Engineer: The target is the Lcl C-terminal domain-containing protein from Leptospira, possibly just one domain of it: MDLLDGTVRDQNTGLLWSQCSEGQAGGCIGASLDLDWSAALNACNVLNLAGRTNWRLPNANELLSIVDFNNNNPAINVAFFPNTPNSNYWTSTTYENNIAFAVAISSTTGSLVTGLNDKLQGLKVRCVTTF

The starting nanobody is: QVQLQESGGGLVQPGGSLRLSCAASGSIFSTLYFGWYRQDPGKGRELVALIFIDGVAYYAGSVKGRFTISRDNAKNTVYLEMSSLKPEDTAVYYCNARRHGYYGPEEQFWGQGTQVTVSS

Analyst: Every structure and binding change here is a computational prediction, not an experimental observation.

Engineer: Numbering sequentially along each chain, what does R98S in the binder's CDR3 do?

Analyst: It gives a large predicted loss. Arg98 lies against the target's Gly23 and hydrogen-bonds to its backbone. Serine is probably too short to reach that loop, and the mutant has no reliable binding pose.

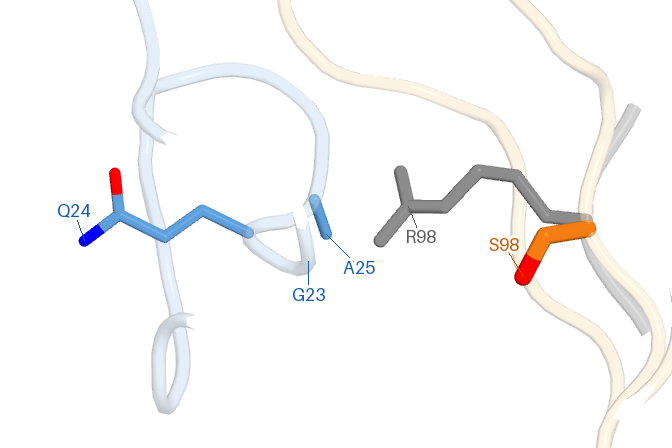
R98S overlaid on the earlier pose near Gly23, Gln24 and Ala25, with the old side chain gray, the new one orange and target residues blue. Throughout, dashed lines are the polar contacts of just the one model drawn; some don't hold up in repeat predictions, and the text doesn't count them.

Engineer: How about G104K, also in CDR3?

Analyst: Binding is predicted to weaken sharply. Gly104 only grazes the target's Gly26, and with lysine there the complex becomes uncertain. So light a contact explains little, but glycine may allow a bend or a close approach that a long, charged side chain prevents.

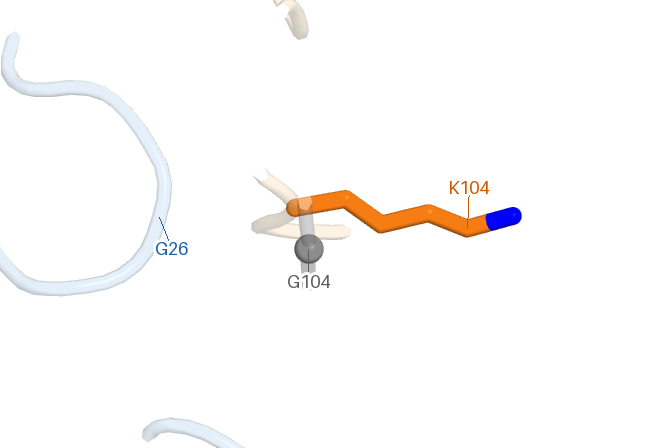
G104K beside the target's Gly26.

Engineer: What happens with H100R in the same loop?

Analyst: The predicted loss is large. His100 rests against the target's Val46 and Leu47, a nonpolar patch at the end of a helix. A compact ring plausibly suits that surface better than arginine's long, charged arm, though the mutant yields no dependable pose to inspect.

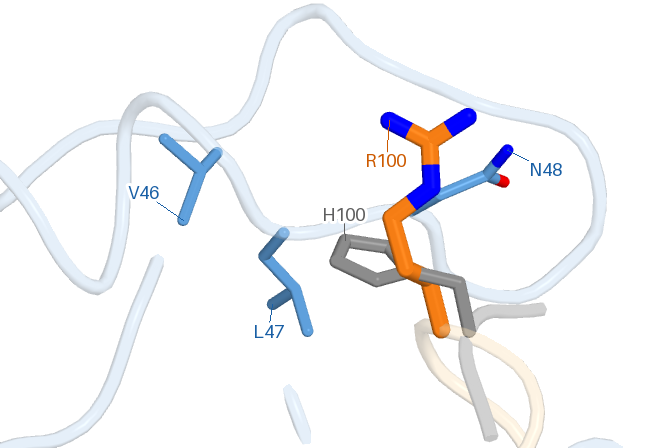
H100R with the target's Val46, Leu47 and Asn48.

Engineer: And D54S, over in CDR2?

Analyst: That is predicted to weaken binding considerably. Asp54 sits against Val46 on the target's helix, whereas the serine design cannot be placed with confidence. Serine stays polar but is shorter, so the position may need more reach.

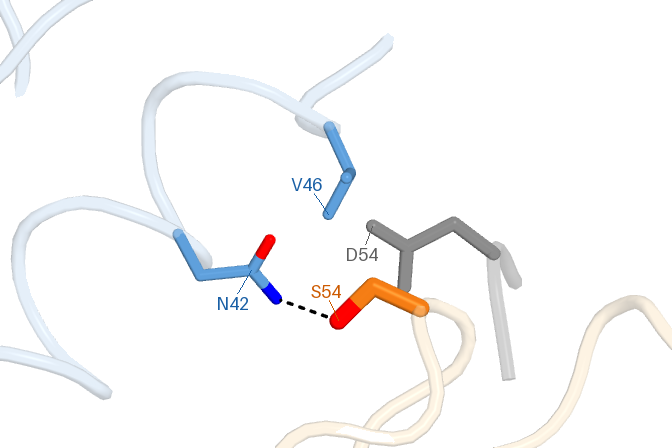
D54S near the target's Asn42 and Val46.

Engineer: What does F52L do in that loop?

Analyst: It brings a heavy predicted loss. Phe52 lies on Ala43 of the target's helix, and with leucine no clear binding arrangement emerges. Alanine's tiny side chain leaves room for a broad ring, and leucine, although hydrophobic, probably covers that surface less well.

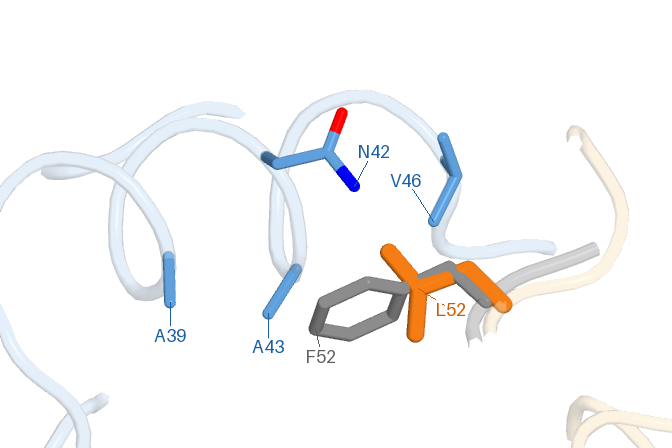
F52L superimposed on the earlier pose, with the target's Ala39, Asn42, Ala43 and Val46.

Engineer: What about F52V at the same position?

Analyst: Binding is again predicted to weaken greatly, and the pose is unresolved. Valine is shorter than leucine and branches close to the backbone, so it would struggle to replace the ring's contact with the target's Ala43. Hydrophobicity alone seems insufficient.

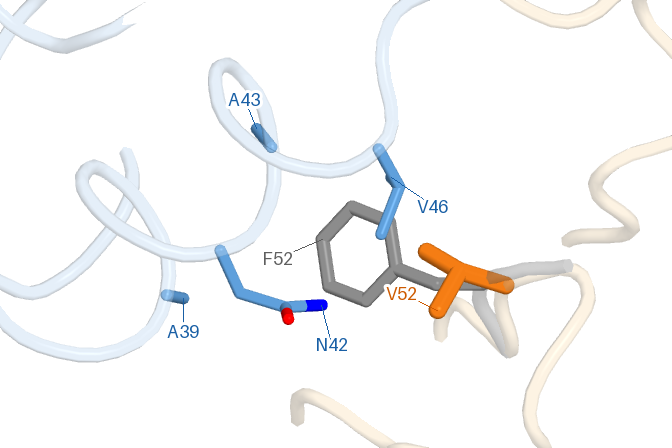
F52V placed on the earlier pose, facing the target's Ala39, Asn42, Ala43 and Val46.

Engineer: How does G101A in CDR3 fare?

Analyst: The result is a large predicted loss. Gly101 just brushes the target's Asn48 and Leu49, and the alanine design has no trustworthy pose. Those faint contacts don't account for it. The added methyl group may crowd the target or rule out a backbone shape the loop needs.

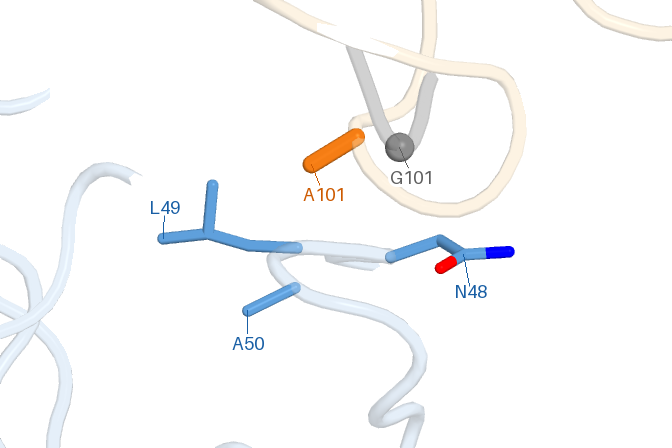
G101A overlaid on the earlier pose beside the target's Asn48, Leu49 and Ala50.

Engineer: What comes of F52W in CDR2?

Analyst: It is predicted to strengthen binding, and this becomes the best design so far. Where phenylalanine rests on the target's Ala43, tryptophan also covers Leu35, Ala39 and Val46. Elsewhere, the binder's Leu50 now meets the target's Leu33, and its Tyr103 meets Leu49. Together with the leucine and valine results, this suggests that the helix face and the neighboring loop form a wide hydrophobic patch that rewards a large, flat ring.

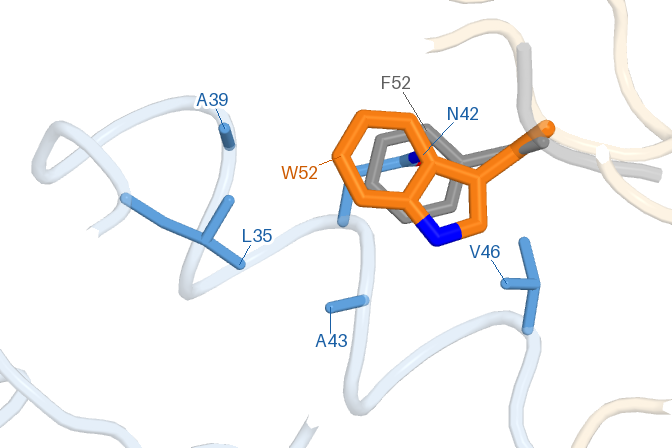
F52W with the target's Leu35, Ala39, Asn42, Ala43 and Val46.

Engineer: With Trp52 kept, what does V56H in CDR2 do?

Analyst: Predicted binding is about the same, so Val56 stays. Valine and histidine both lean on the target's Asn42, and the polar ring makes no new hydrogen bond. The binder's Arg98 picks up packing against the target's Gly23, with no evident benefit. Position 56 seems to have some latitude.

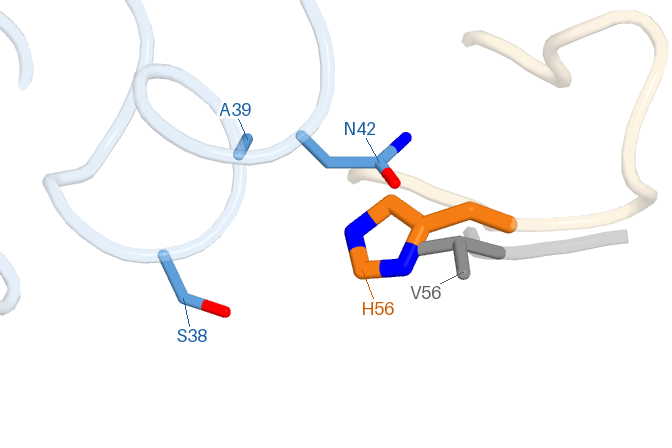
V56H near the target's Ser38, Ala39 and Asn42.

Engineer: And P105G in CDR3?

Analyst: That yields a predicted gain and replaces the best design so far. Pro105 has no consistent contact with the target, and glycine only skims Cys20, Gln24, Ala25 and Gly26. The more telling change is next door, where the binder's Glu106 now lies against the target's Gly23 and forms a backbone-to-backbone hydrogen bond with Gln24. Removing proline's rigid ring probably lets CDR3 settle along this loop.

Engineer: Does anything get traded away?

Analyst: Yes. Glu106 comes near the target's Glu22, which is also negative. The binder's Lys64 loses a salt bridge to the target's Asp36, while His100 leaves the target's Val46 and Tyr103 leaves Gly6. The new fit apparently outweighs these costs.

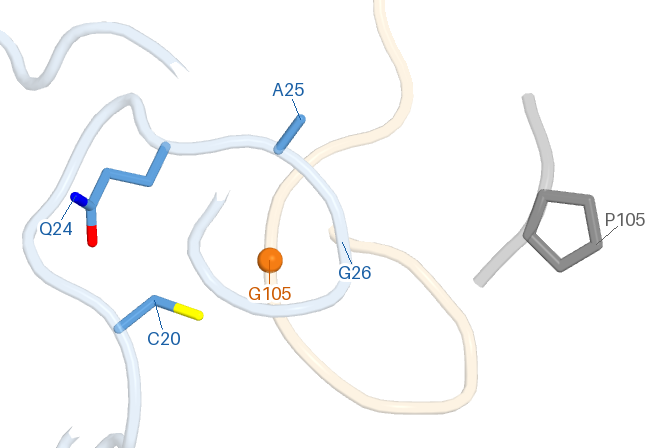
P105G with the old binder overlaid on the new pose, beside the target's Cys20, Gln24, Ala25 and Gly26.

Engineer: Carrying Trp52 and Gly105 forward, what about G104Y?

Analyst: It is predicted to weaken binding substantially. Gly104 lightly touches the target's Asp5, Gly6, Gly26 and Leu49, and tyrosine keeps only the faint contacts with Asp5 and Gly6. The binder's Lys64 regains its salt bridge to the target's Asp36, but Asp54 comes away from the target's Val46. Since lysine also fares badly here, a bulky side chain probably disturbs how the loop sits.

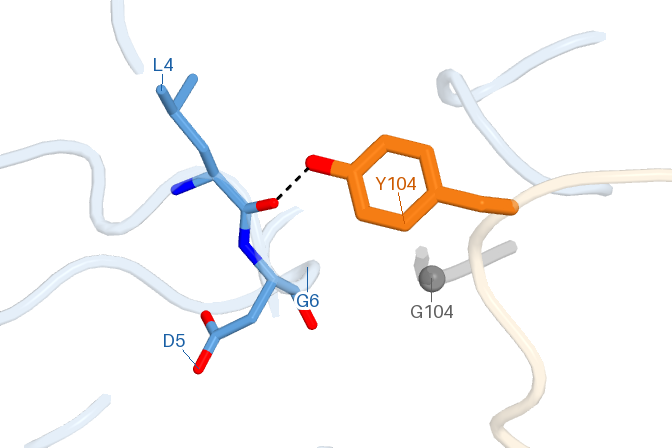
G104Y with the old binder superimposed on the new pose, near the target's Leu4, Asp5 and Gly6.

Engineer: What is the effect of H100I in CDR3?

Analyst: A steep predicted loss, with no convincing pose. In the best design so far, His100 rests on the target's Leu47. Isoleucine might seem a natural partner for leucine, yet it is unfavorable, as is arginine. Histidine's flat shape or polar ring may matter, though its contacts don't say which.

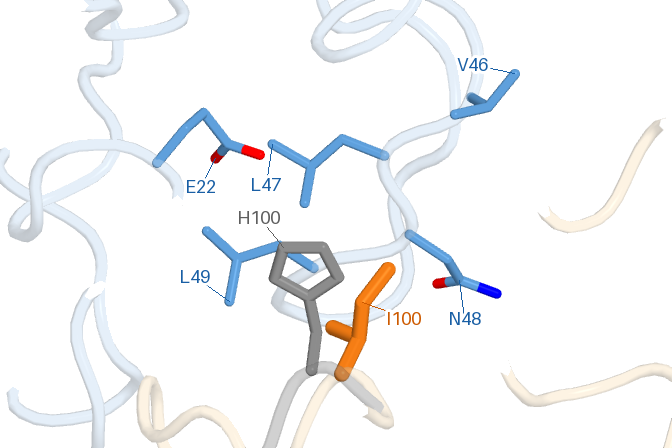
H100I laid over the earlier pose, with the target's Glu22, Val46, Leu47, Asn48 and Leu49.

Engineer: How does D54N in CDR2 turn out?

Analyst: Binding is predicted to strengthen, making this the best design so far. Asparagine keeps aspartate's contact with the target's Val46 and adds a hydrogen bond to Asn42. It is nearly the same size, but its amide can donate hydrogen bonds and puts no charge beside the nonpolar valine. Given the loss with serine, shedding the charge seems helpful only if the reach is preserved.

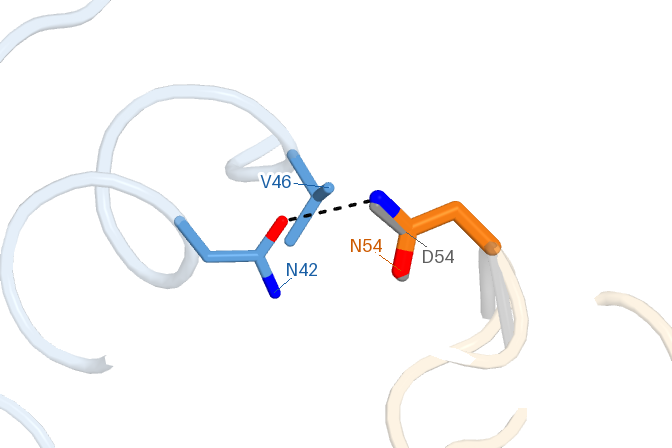
D54N beside the target's Asn42 and Val46.

Engineer: With Asn54 added, what does I28T in CDR1 do?

Analyst: It leaves predicted binding essentially unchanged, and Ile28 is retained. Neither isoleucine nor threonine makes a lasting contact with the target, which is probably why the change in polarity matters so little.

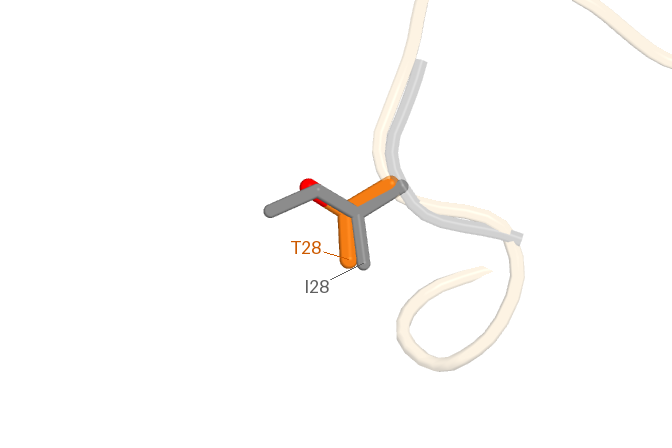
I28T, with no target residue close enough to be drawn.

Engineer: What about W52A in CDR2?

Analyst: The prediction is a major loss. Trp52 spans the target's Leu35, Ala39, Ala43 and Val46, and alanine's methyl group could cover very little of that. No reliable pose remains. This agrees with the other mutations here, as only aromatic side chains do well.

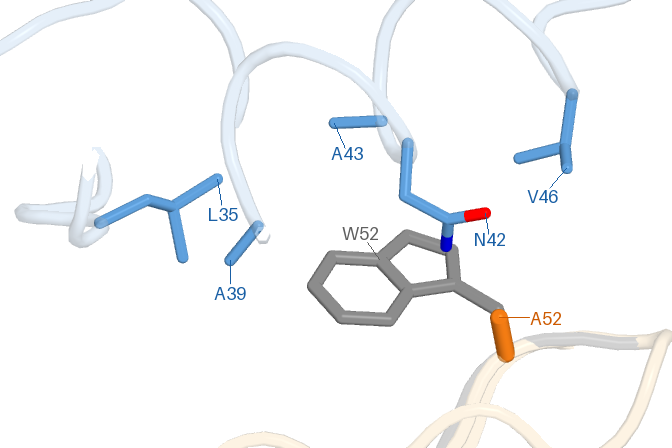
W52A overlaid on the earlier pose, with the target's Leu35, Ala39, Asn42, Ala43 and Val46.

Engineer: And G105Q in CDR3?

Analyst: It is predicted to weaken binding severely. Gly105 skims the target's Cys20 and the stretch from Gln24 to Gly26, while the glutamine design has no well-defined placement. Glycine beats both proline and glutamine, so the position may need backbone freedom, minimal bulk or both.

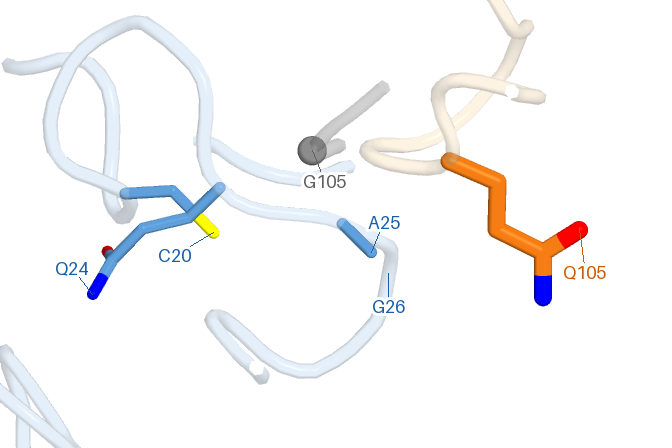
G105Q superimposed on the earlier pose near the target's Cys20, Gln24, Ala25 and Gly26.

Engineer: What does E106M, next along the loop, do?

Analyst: It produces a large predicted loss. Methionine removes the like-charge pairing with the target's Glu22 and keeps the backbone hydrogen bond to Gln24, but gives up the packing on Gly23. The binder's Arg98 also loses its hydrogen bond to Gly23, although Tyr33 gains one to the backbone of the target's Val46. Glu106 may help hold Arg98 in place, so relieving an apparent repulsion can cost more than it saves.

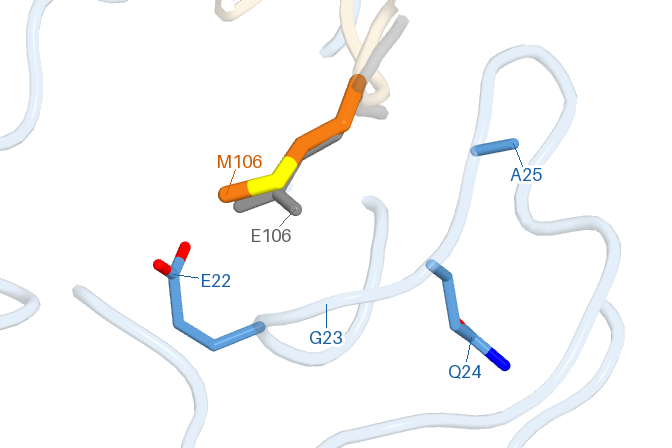
E106M with the target's Glu22, Gly23, Gln24 and Ala25.

Engineer: Which design is best overall?

Analyst: The one combining F52W, P105G and D54N. It shows a large predicted gain over the starting nanobody, with moderate confidence in the modelled interface. Its sequence is: QVQLQESGGGLVQPGGSLRLSCAASGSIFSTLYFGWYRQDPGKGRELVALIWINGVAYYAGSVKGRFTISRDNAKNTVYLEMSSLKPEDTAVYYCNARRHGYYGGEEQFWGQGTQVTVSS

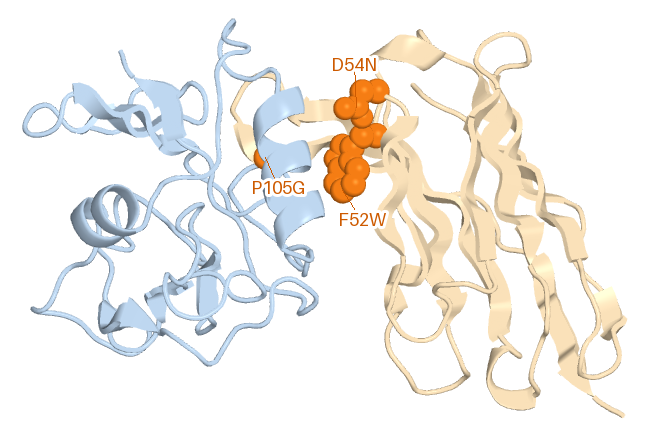
The whole final complex, with the target pale blue, the binder pale orange and the side chains that differ from the start as orange spheres.

Engineer: So what does this target want from a binder?

Analyst: The predictions favor a large aromatic at binder position 52, with tryptophan covering the target's Leu35, Ala39, Ala43 and Val46. At 54 they favor a neutral amide that hydrogen-bonds to the target's Asn42 while touching Val46. Around these, the binder's Leu50 meets Leu33, and position 56 accepts valine or histidine against Asn42. The binder's Tyr58, never varied, hydrogen-bonds to the backbone of the target's Asp34 and lies on Leu35, Asp36 and Ala39.

In CDR3, they favor Arg98 reaching the backbone of the target's Gly23, His100 against Leu47, and Glu106 along Gly23 and Gln24, despite the nearby Glu22. Glycine is preferred at 101, 104 and 105, probably so the loop can bend and lie close. The predictions argue against adding side chains at those glycines, shortening the residues at 52, 54 or 98, and assuming that a more hydrophobic residue at 100 or 106 will fit better.